# Side-chain replacements in an antibody Fv against a prevent-host-death antitoxin

The target site places nonpolar strand residues beside an acidic loop, so a binder must cover greasy surface while accommodating carboxylates that are costly to strip of water. The target is a type II toxin-antitoxin system prevent-host-death family antitoxin from a Chloroflexota bacterium. All structures are models, and all binding outcomes are predictions derived from them.

Target sequence: MEHVIPSGALRRQPGICLARAAQGETFVVLRHGRPIAILRPPRDEDVTERRSATLLWRNLRELLSEGQRKALLITWYGMGTAVLEPLPSNWEEGDEL

Starting Fv: VH: EVKLVESGPELKKPGETVKISCKASGFTSTYITMNWVKQAPGKGLKWMGWINVGTGEPTYADDFKGRFAFSLETSASTAYLQINNLKNEDTATYFCARANRYIRFLNYWGQGTTLTVSS VL: DIVMTQAPATLSVTPGDRVSLSCRASQSVDYELYWYQQKSHESPRLLLKYIYTLASGIPSRFSGSGSGSDFTLTINSVEPEDVGMYYCQNTYTSSHTFGGGTKLEIK

This is the structural model for those sequences.
Amino acid sequence: MEHVIPSGALRRQPGICLARAAQGETFVVLRHGRPIAILRPPRDEDVTERRSATLLWRNLRELLSEGQRKALLITWYGMGTAVLEPLPSNWEEGDEL
Amino acid sequence: EVKLVESGPELKKPGETVKISCKASGFTSTYITMNWVKQAPGKGLKWMGWINVGTGEPTYADDFKGRFAFSLETSASTAYLQINNLKNEDTATYFCARANRYIRFLNYWGQGTTLTVSS
Amino acid sequence: DIVMTQAPATLSVTPGDRVSLSCRASQSVDYELYWYQQKSHESPRLLLKYIYTLASGIPSRFSGSGSGSDFTLTINSVEPEDVGMYYCQNTYTSSHTFGGGTKLEIK
């Protein structure tokens, strides 16, 4: 199931957003109404750099900036809970660009 | 710039079939969806469903499961709406519109194809 | 399906008026609420995305507000070229339902 969230909603309730991603939801993260990254469920085949979920609370801006450039496995209590990753390279051309 | 050009007006009799085309300036992304929207004369907009340009898989709104078929000709950057066993209630303008699979607002619209079904 | 209810059905105004158009969803649609304008004999065009973000090329006299299931489109100073139909739409479920529309006309 795919939805959108503004980065402000992710900042306010990061634990809820991670739980929803862990339960199978995919989010397109918006900043100022523009898609910037994808937050999705982890898959067994994910091989990517790991980042602590505490960064959602402490350094969300930096985490989102990094997630726009490369895939990051977000870990909570040592477990992979979600993947934050760039928009696909063949993403839609739109009025926001 | 994205442009969507639909085929010309159609005049049909009940029981016939129509195939409406929507030519895009290109299918540049596998995340594009081509949507179809019905507007009966004097009525509002009704979403009919979409087709995923990357996979070719159609999704139909409940009211449009049956006589309606979406298809693609990727080499020609063209989407099609086929309506079988036409009924008088199919008289409407049919718009194609482009979206992204995840970002589902319709920001590019065709000019509309007017279909008249009369005895 | 989520039912989208728009009010009023018709709104007659004088140029320069500030007007508000209502859109109510039968359940929460999160941020997946959009507004479209359709002028006579034209295709719809996107006005607002994600409740309140202006689409490209849309004048700043248009604004959106609301949350959850209750939304408003505001035109802060109506111009004669604003006549037409206005539709809201949600995409929260697999059925991307439009509202019934509000007709804006100049008195």

Numbering is sequential along each chain.

## Heavy-chain T28R, R101K and Y102L with light-chain Y92R

Together, these replacements are predicted to hurt binding. In the parent, heavy-chain Arg101 pairs with target Glu2, Tyr102 lies against target Glu2, Val28 and Trp91, and Thr28 has no stable contact. Light-chain Tyr92 rests on target His3. The variant cannot be placed reliably, and no single replacement can be blamed.

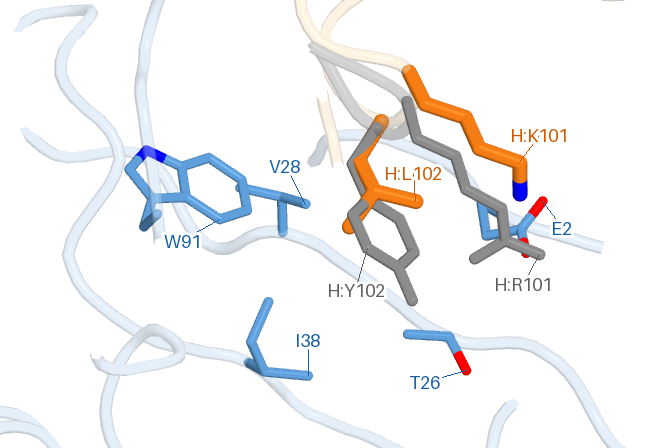
Heavy-chain Y102L and R101K near target Glu2, Val28 and Trp91, with old side chains gray, new ones orange and target residues blue. These views use one predicted model apiece and draw its polar contacts as dashes; a bond that most other predictions lack is treated as absent in the text.

## Light-chain T53D

Predicted affinity is compromised by T53D. Thr53, in CDR-L2, sits against target Gly33, and the variant has no dependable pose. A carboxylate may be poorly solvated so close to the target backbone.

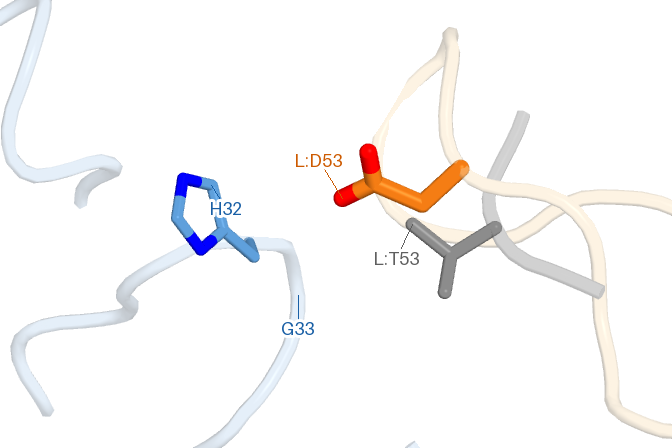
Light-chain T53D beside target His32 and Gly33.

## Light-chain E32D

The computed outcome for E32D is a gain over the parent. Glu32 in CDR-L1 hydrogen-bonds to target His3, whereas the shorter aspartate only grazes His3 and Val4. Heavy-chain Ile103 trades target Pro35 for Val4, and light-chain Ser56 gains a hydrogen bond to the target Glu96 backbone. Shortening may let the Fv settle more favorably. E32D is carried forward.

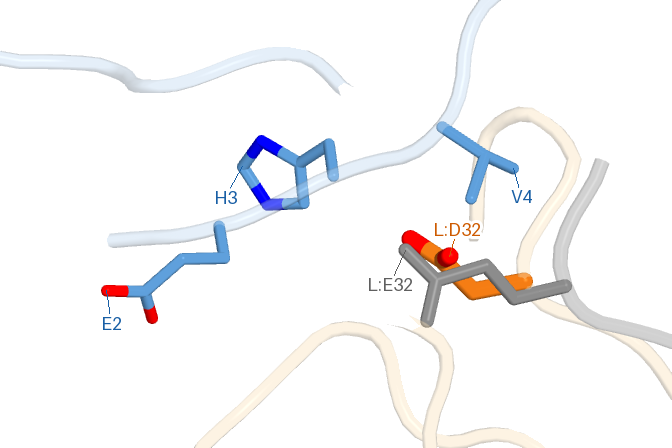
Light-chain E32D with target Glu2, His3 and Val4.

## Heavy-chain I103N and F105I with light-chain Y31H and Y50G

This variant is expected to bind far less avidly than the parent. Heavy-chain Ile103 covers target Val4, Val28, Trp91 and Glu93, while Phe105 meets Glu93 and Asp95. Light-chain Tyr31 covers target Pro6 and Ala9, and Tyr50 covers Val4, Leu30 and Gly33. No credible pose remains, plausibly because so much nonpolar surface is removed at once.

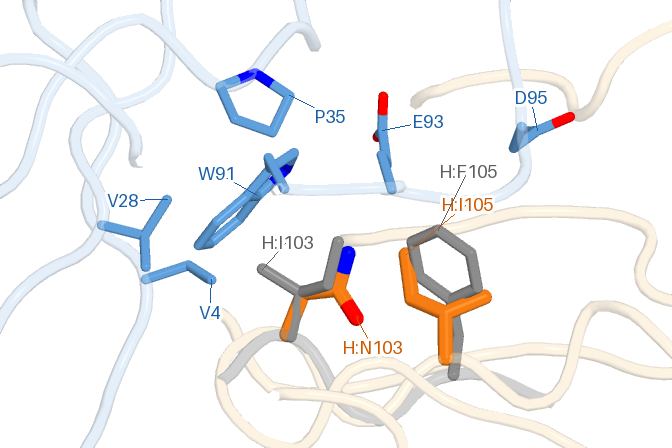
Heavy-chain I103N and F105I, laid onto the parent's pose, with target Val4, Val28, Trp91, Glu93 and Asp95.

## Light-chain Y50Q

After Y50Q, the Fv is predicted to lose affinity. Glutamine keeps the tyrosine's contacts with target Val4 and Leu30 but not Gly33. Light-chain Lys49 gains packing against target Asp95, while Ser56 loses its bond to the Glu96 backbone. A broad ring probably covers this nonpolar patch better than a flexible amide.

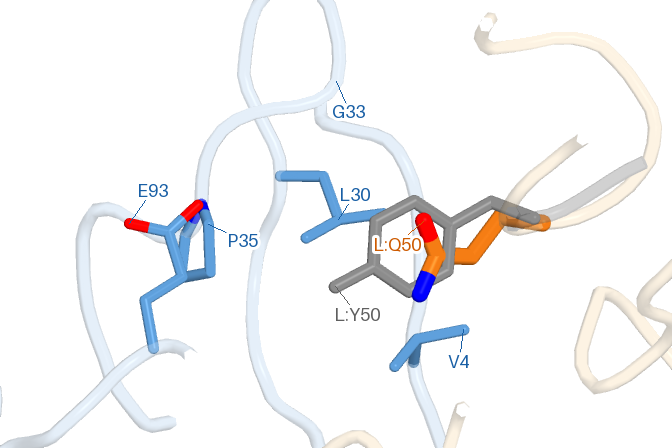
Light-chain Y50Q near target Val4, Leu30 and Gly33.

## Light-chain D30E

Modeling indicates that D30E helps binding. Both acids at this CDR-L1 position form a salt bridge with Arg20 on a target helix, so the contacts alone do not explain the gain. The extra methylene may ease the pairing geometry. D30E joins the parent.

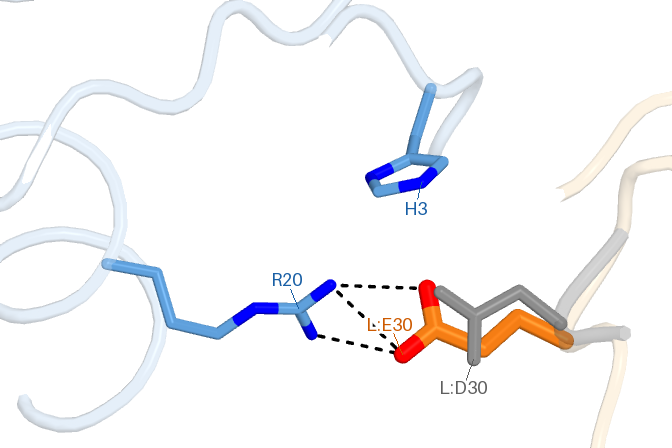
Light-chain D30E with target His3 and Arg20.

## Heavy-chain I103N

Predicted affinity is severely compromised by I103N. In the current parent, this CDR-H3 isoleucine nestles among target Val28, Pro35, Trp91 and Glu93; with asparagine, the complex cannot be modeled with confidence. The residues are similar in size, which suggests that the cost lies in burying a polar amide. This replacement alone could account for the loss in the earlier combination containing it.

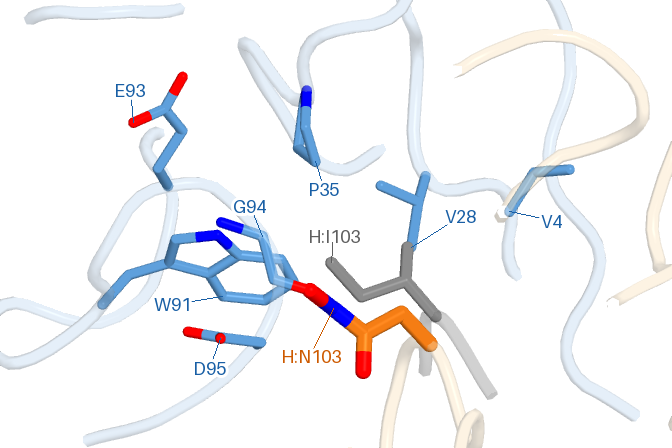
Heavy-chain I103N among target Val28, Pro35, Trp91 and Glu93.

## Light-chain Y31F

The computed outcome for Y31F is a wash, and the parent stays. Either ring lies against target Pro6 and Ala9, so the hydroxyl appears dispensable.

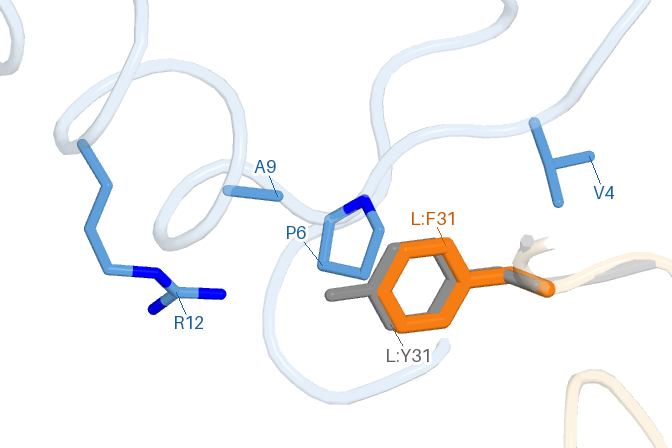
Light-chain Y31F beside target Pro6 and Ala9.

## Heavy-chain T30S, N100D and I103M with light-chain D32E

This variant should, by prediction, bind much less avidly than the parent. Heavy-chain Thr30 hydrogen-bonds to target Asn90, Asn100 touches Trp91 and bonds to the Glu92 backbone, and Ile103 occupies its largely nonpolar site. No reliable pose emerges. Heavy-chain Asp100 would bring negative charge to an acidic loop, and light-chain D32E undoes an earlier gain, but their shares cannot be separated.

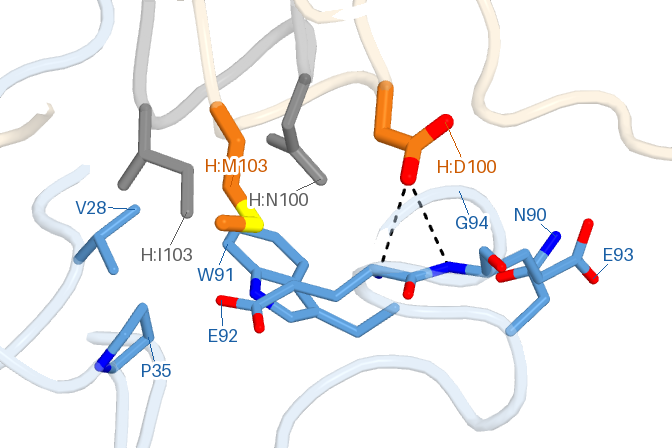
Heavy-chain I103M and N100D near target Val28, Trp91 and Glu92.

## Heavy-chain Y102K

After Y102K, the Fv is expected to show roughly the parent's affinity. Lysine retains the contacts with target Glu2, Val28 and Trp91, reaches Ile38 and forms a salt bridge with Glu2. Heavy-chain Tyr31 also meets target Trp91. The cost of partly burying a charge may cancel these additions, and tyrosine is kept.

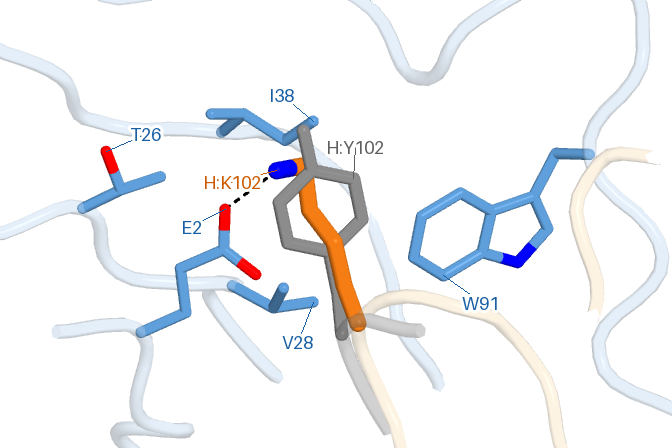
Heavy-chain Y102K with target Glu2, Val28, Ile38 and Trp91.

## Heavy-chain R98S

R98S is predicted to hurt binding. Arg98, at the base of CDR-H3, forms a salt bridge with target Glu92 that serine cannot replace, and heavy-chain Tyr102 loses target Val28. New hydrogen bonds, from the heavy-chain Thr28 backbone to target Glu92 and from light-chain Tyr50 to target Glu93, apparently fail to compensate.

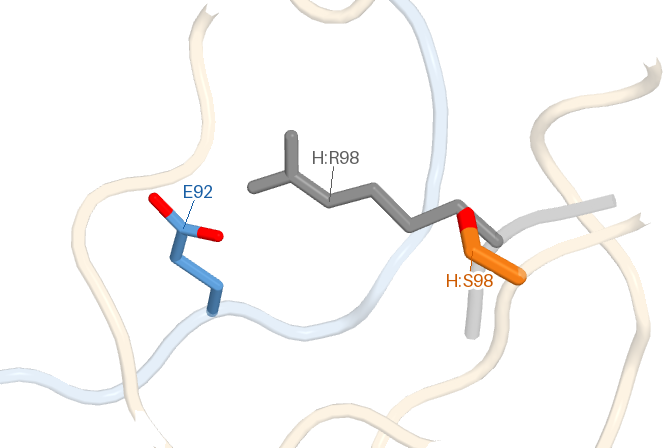
Heavy-chain R98S with target Glu92.

## Heavy-chain Y102M

Predicted affinity improves with Y102M. Methionine keeps the contacts with target Glu2, Val28 and Trp91 and adds Ile38, while light-chain Ser56 gains a hydrogen bond to the target Asp95 backbone. Lysine reaches the same residues without benefit, suggesting that this site favors a flexible chain that is also uncharged. Y102M is carried forward.

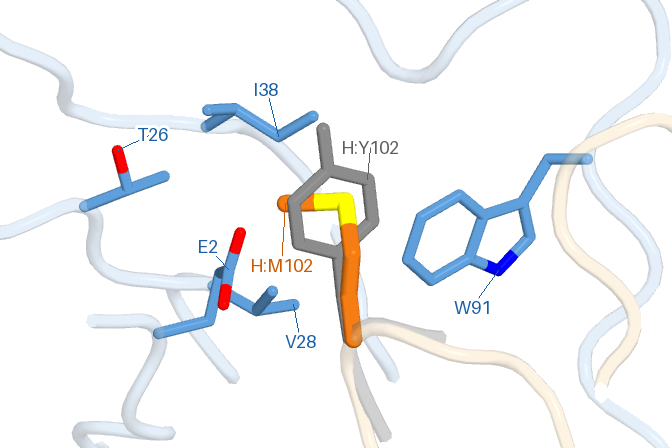
Heavy-chain Y102M with target Glu2, Val28, Ile38 and Trp91.

## Heavy-chain N100Y

The computed outcome for N100Y is a large loss. Tyrosine preserves the hydrogen bond to the target Glu92 backbone but gives up packing on Trp91. Heavy-chain Ile103, Phe105 and Asn107 also lose contacts with target Glu93, Asp95 and Gly94, respectively. The bulky ring probably pushes the acidic loop away from CDR-H3.

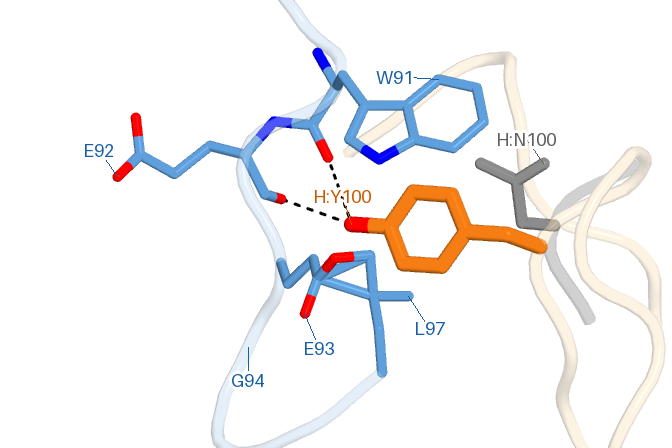
Heavy-chain N100Y beside target Trp91, Glu92, Glu93 and Gly94.

## Heavy-chain R101Y, I103V, N107G and Y108R

This variant is expected to bind more avidly than the parent. Tyr101 packs against target Glu2 in place of a salt bridge. Val103 keeps target Val28 and Trp91 but releases Val4 and Glu93. Gly107 gives up hydrogen bonds to target Gly94 and Asp95, while Arg108 exchanges packing on Gly94 for a bond to the Glu96 backbone.

Heavy-chain Arg104 now also packs against target Glu2, and light-chain Leu46 and Lys49 against target Asp95. The acidic loop may seat better, although no replacement can be credited individually. The whole set enters the parent.

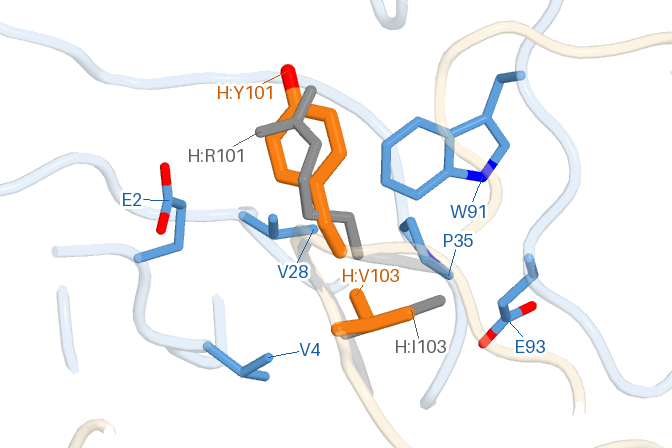
Heavy-chain I103V and R101Y near target Glu2, Val28 and Trp91.

## Heavy-chain M102F with light-chain D32N, K49R and Y50K

After these replacements, the Fv is predicted to lose much of its affinity. Heavy-chain Met102 fills the site around target Val28, Ile38 and Trp91. Light-chain Asp32 skims target His3 and Val4, framework Lys49 pairs with Glu93 and Asp95, and Tyr50 covers Val4 and Leu30 while hydrogen-bonding to Glu93. The variant lacks a trustworthy pose. Removing the Tyr50 ring may contribute, as Y50Q suggests, but the cause is unresolved.

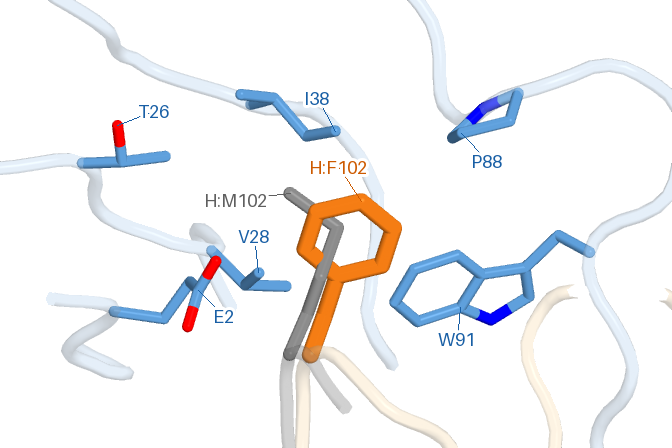
Heavy-chain M102F near target Glu2, Val28, Ile38 and Trp91.

## Heavy-chain V53T

In the model, V53T neither helps nor hurts binding appreciably. Neither residue at this CDR-H2 position makes lasting contact with the target, and valine is kept.

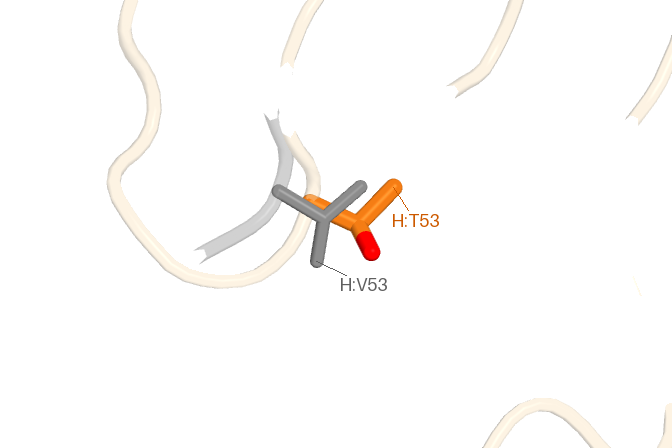
Heavy-chain V53T, with no target residue close enough to draw.

## Light-chain I51L

Predicted affinity is essentially unaltered by I51L. Neither isomer engages the target steadily from this CDR-L2 position, and the parent stands.

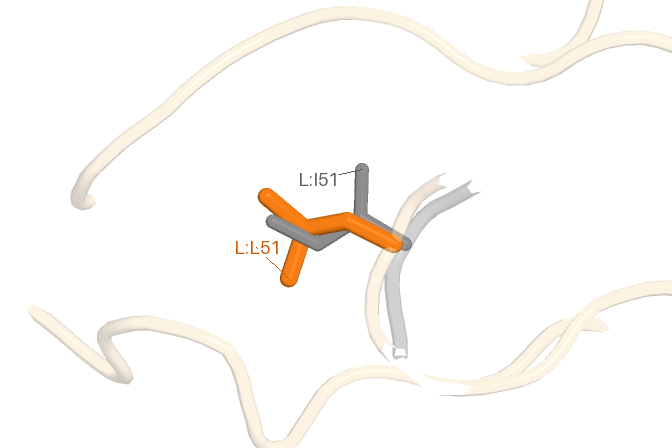
Light-chain I51L, with no target residue close enough to draw.

## The resulting design and the preferences of the site

The best design carries light-chain D30E and E32D with heavy-chain R101Y, Y102M, I103V, N107G and Y108R. Its interface is modeled with confidence, and it is predicted to bind far better than the starting Fv.

Final Fv: VH: EVKLVESGPELKKPGETVKISCKASGFTSTYITMNWVKQAPGKGLKWMGWINVGTGEPTYADDFKGRFAFSLETSASTAYLQINNLKNEDTATYFCARANYMVRFLGRWGQGTTLTVSS VL: DIVMTQAPATLSVTPGDRVSLSCRASQSVEYDLYWYQQKSHESPRLLLKYIYTLASGIPSRFSGSGSGSDFTLTINSVEPEDVGMYYCQNTYTSSHTFGGGTKLEIK

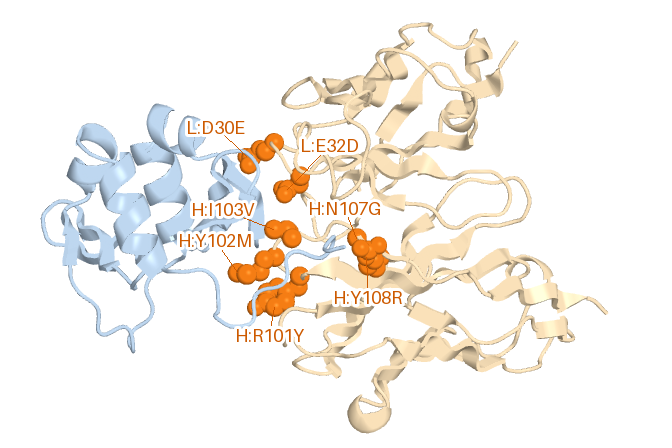
The whole final complex, with the target pale blue, the binder pale orange and side chains differing from the start shown as orange spheres.

The predictions favor a nonpolar CDR-H3 core over target Val28, Ile38 and Trp91, with methionine at heavy-chain 102 and a branched aliphatic residue at 103. Compact heavy-chain Asn100 holds the adjacent loop. Aromatic rings suit light-chain 50, over target Val4 and Leu30, and light-chain 31, over Pro6 and Ala9, where phenylalanine serves as well as tyrosine.

Complementary charges surround this core. Heavy-chain Arg98 and Arg104 pair with target Glu92 and Glu2, light-chain Lys49 with target Glu93 and Asp95, and light-chain Glu30 with target Arg20. Light-chain 32 fares better as aspartate than as glutamate.

The models argue against an amide at heavy-chain 103, a bulky ring at heavy-chain 100, an acid at light-chain 53, and removal of heavy-chain Arg98 or the light-chain Tyr50 ring. An added salt bridge or hydrogen bond does not by itself ensure a predicted gain.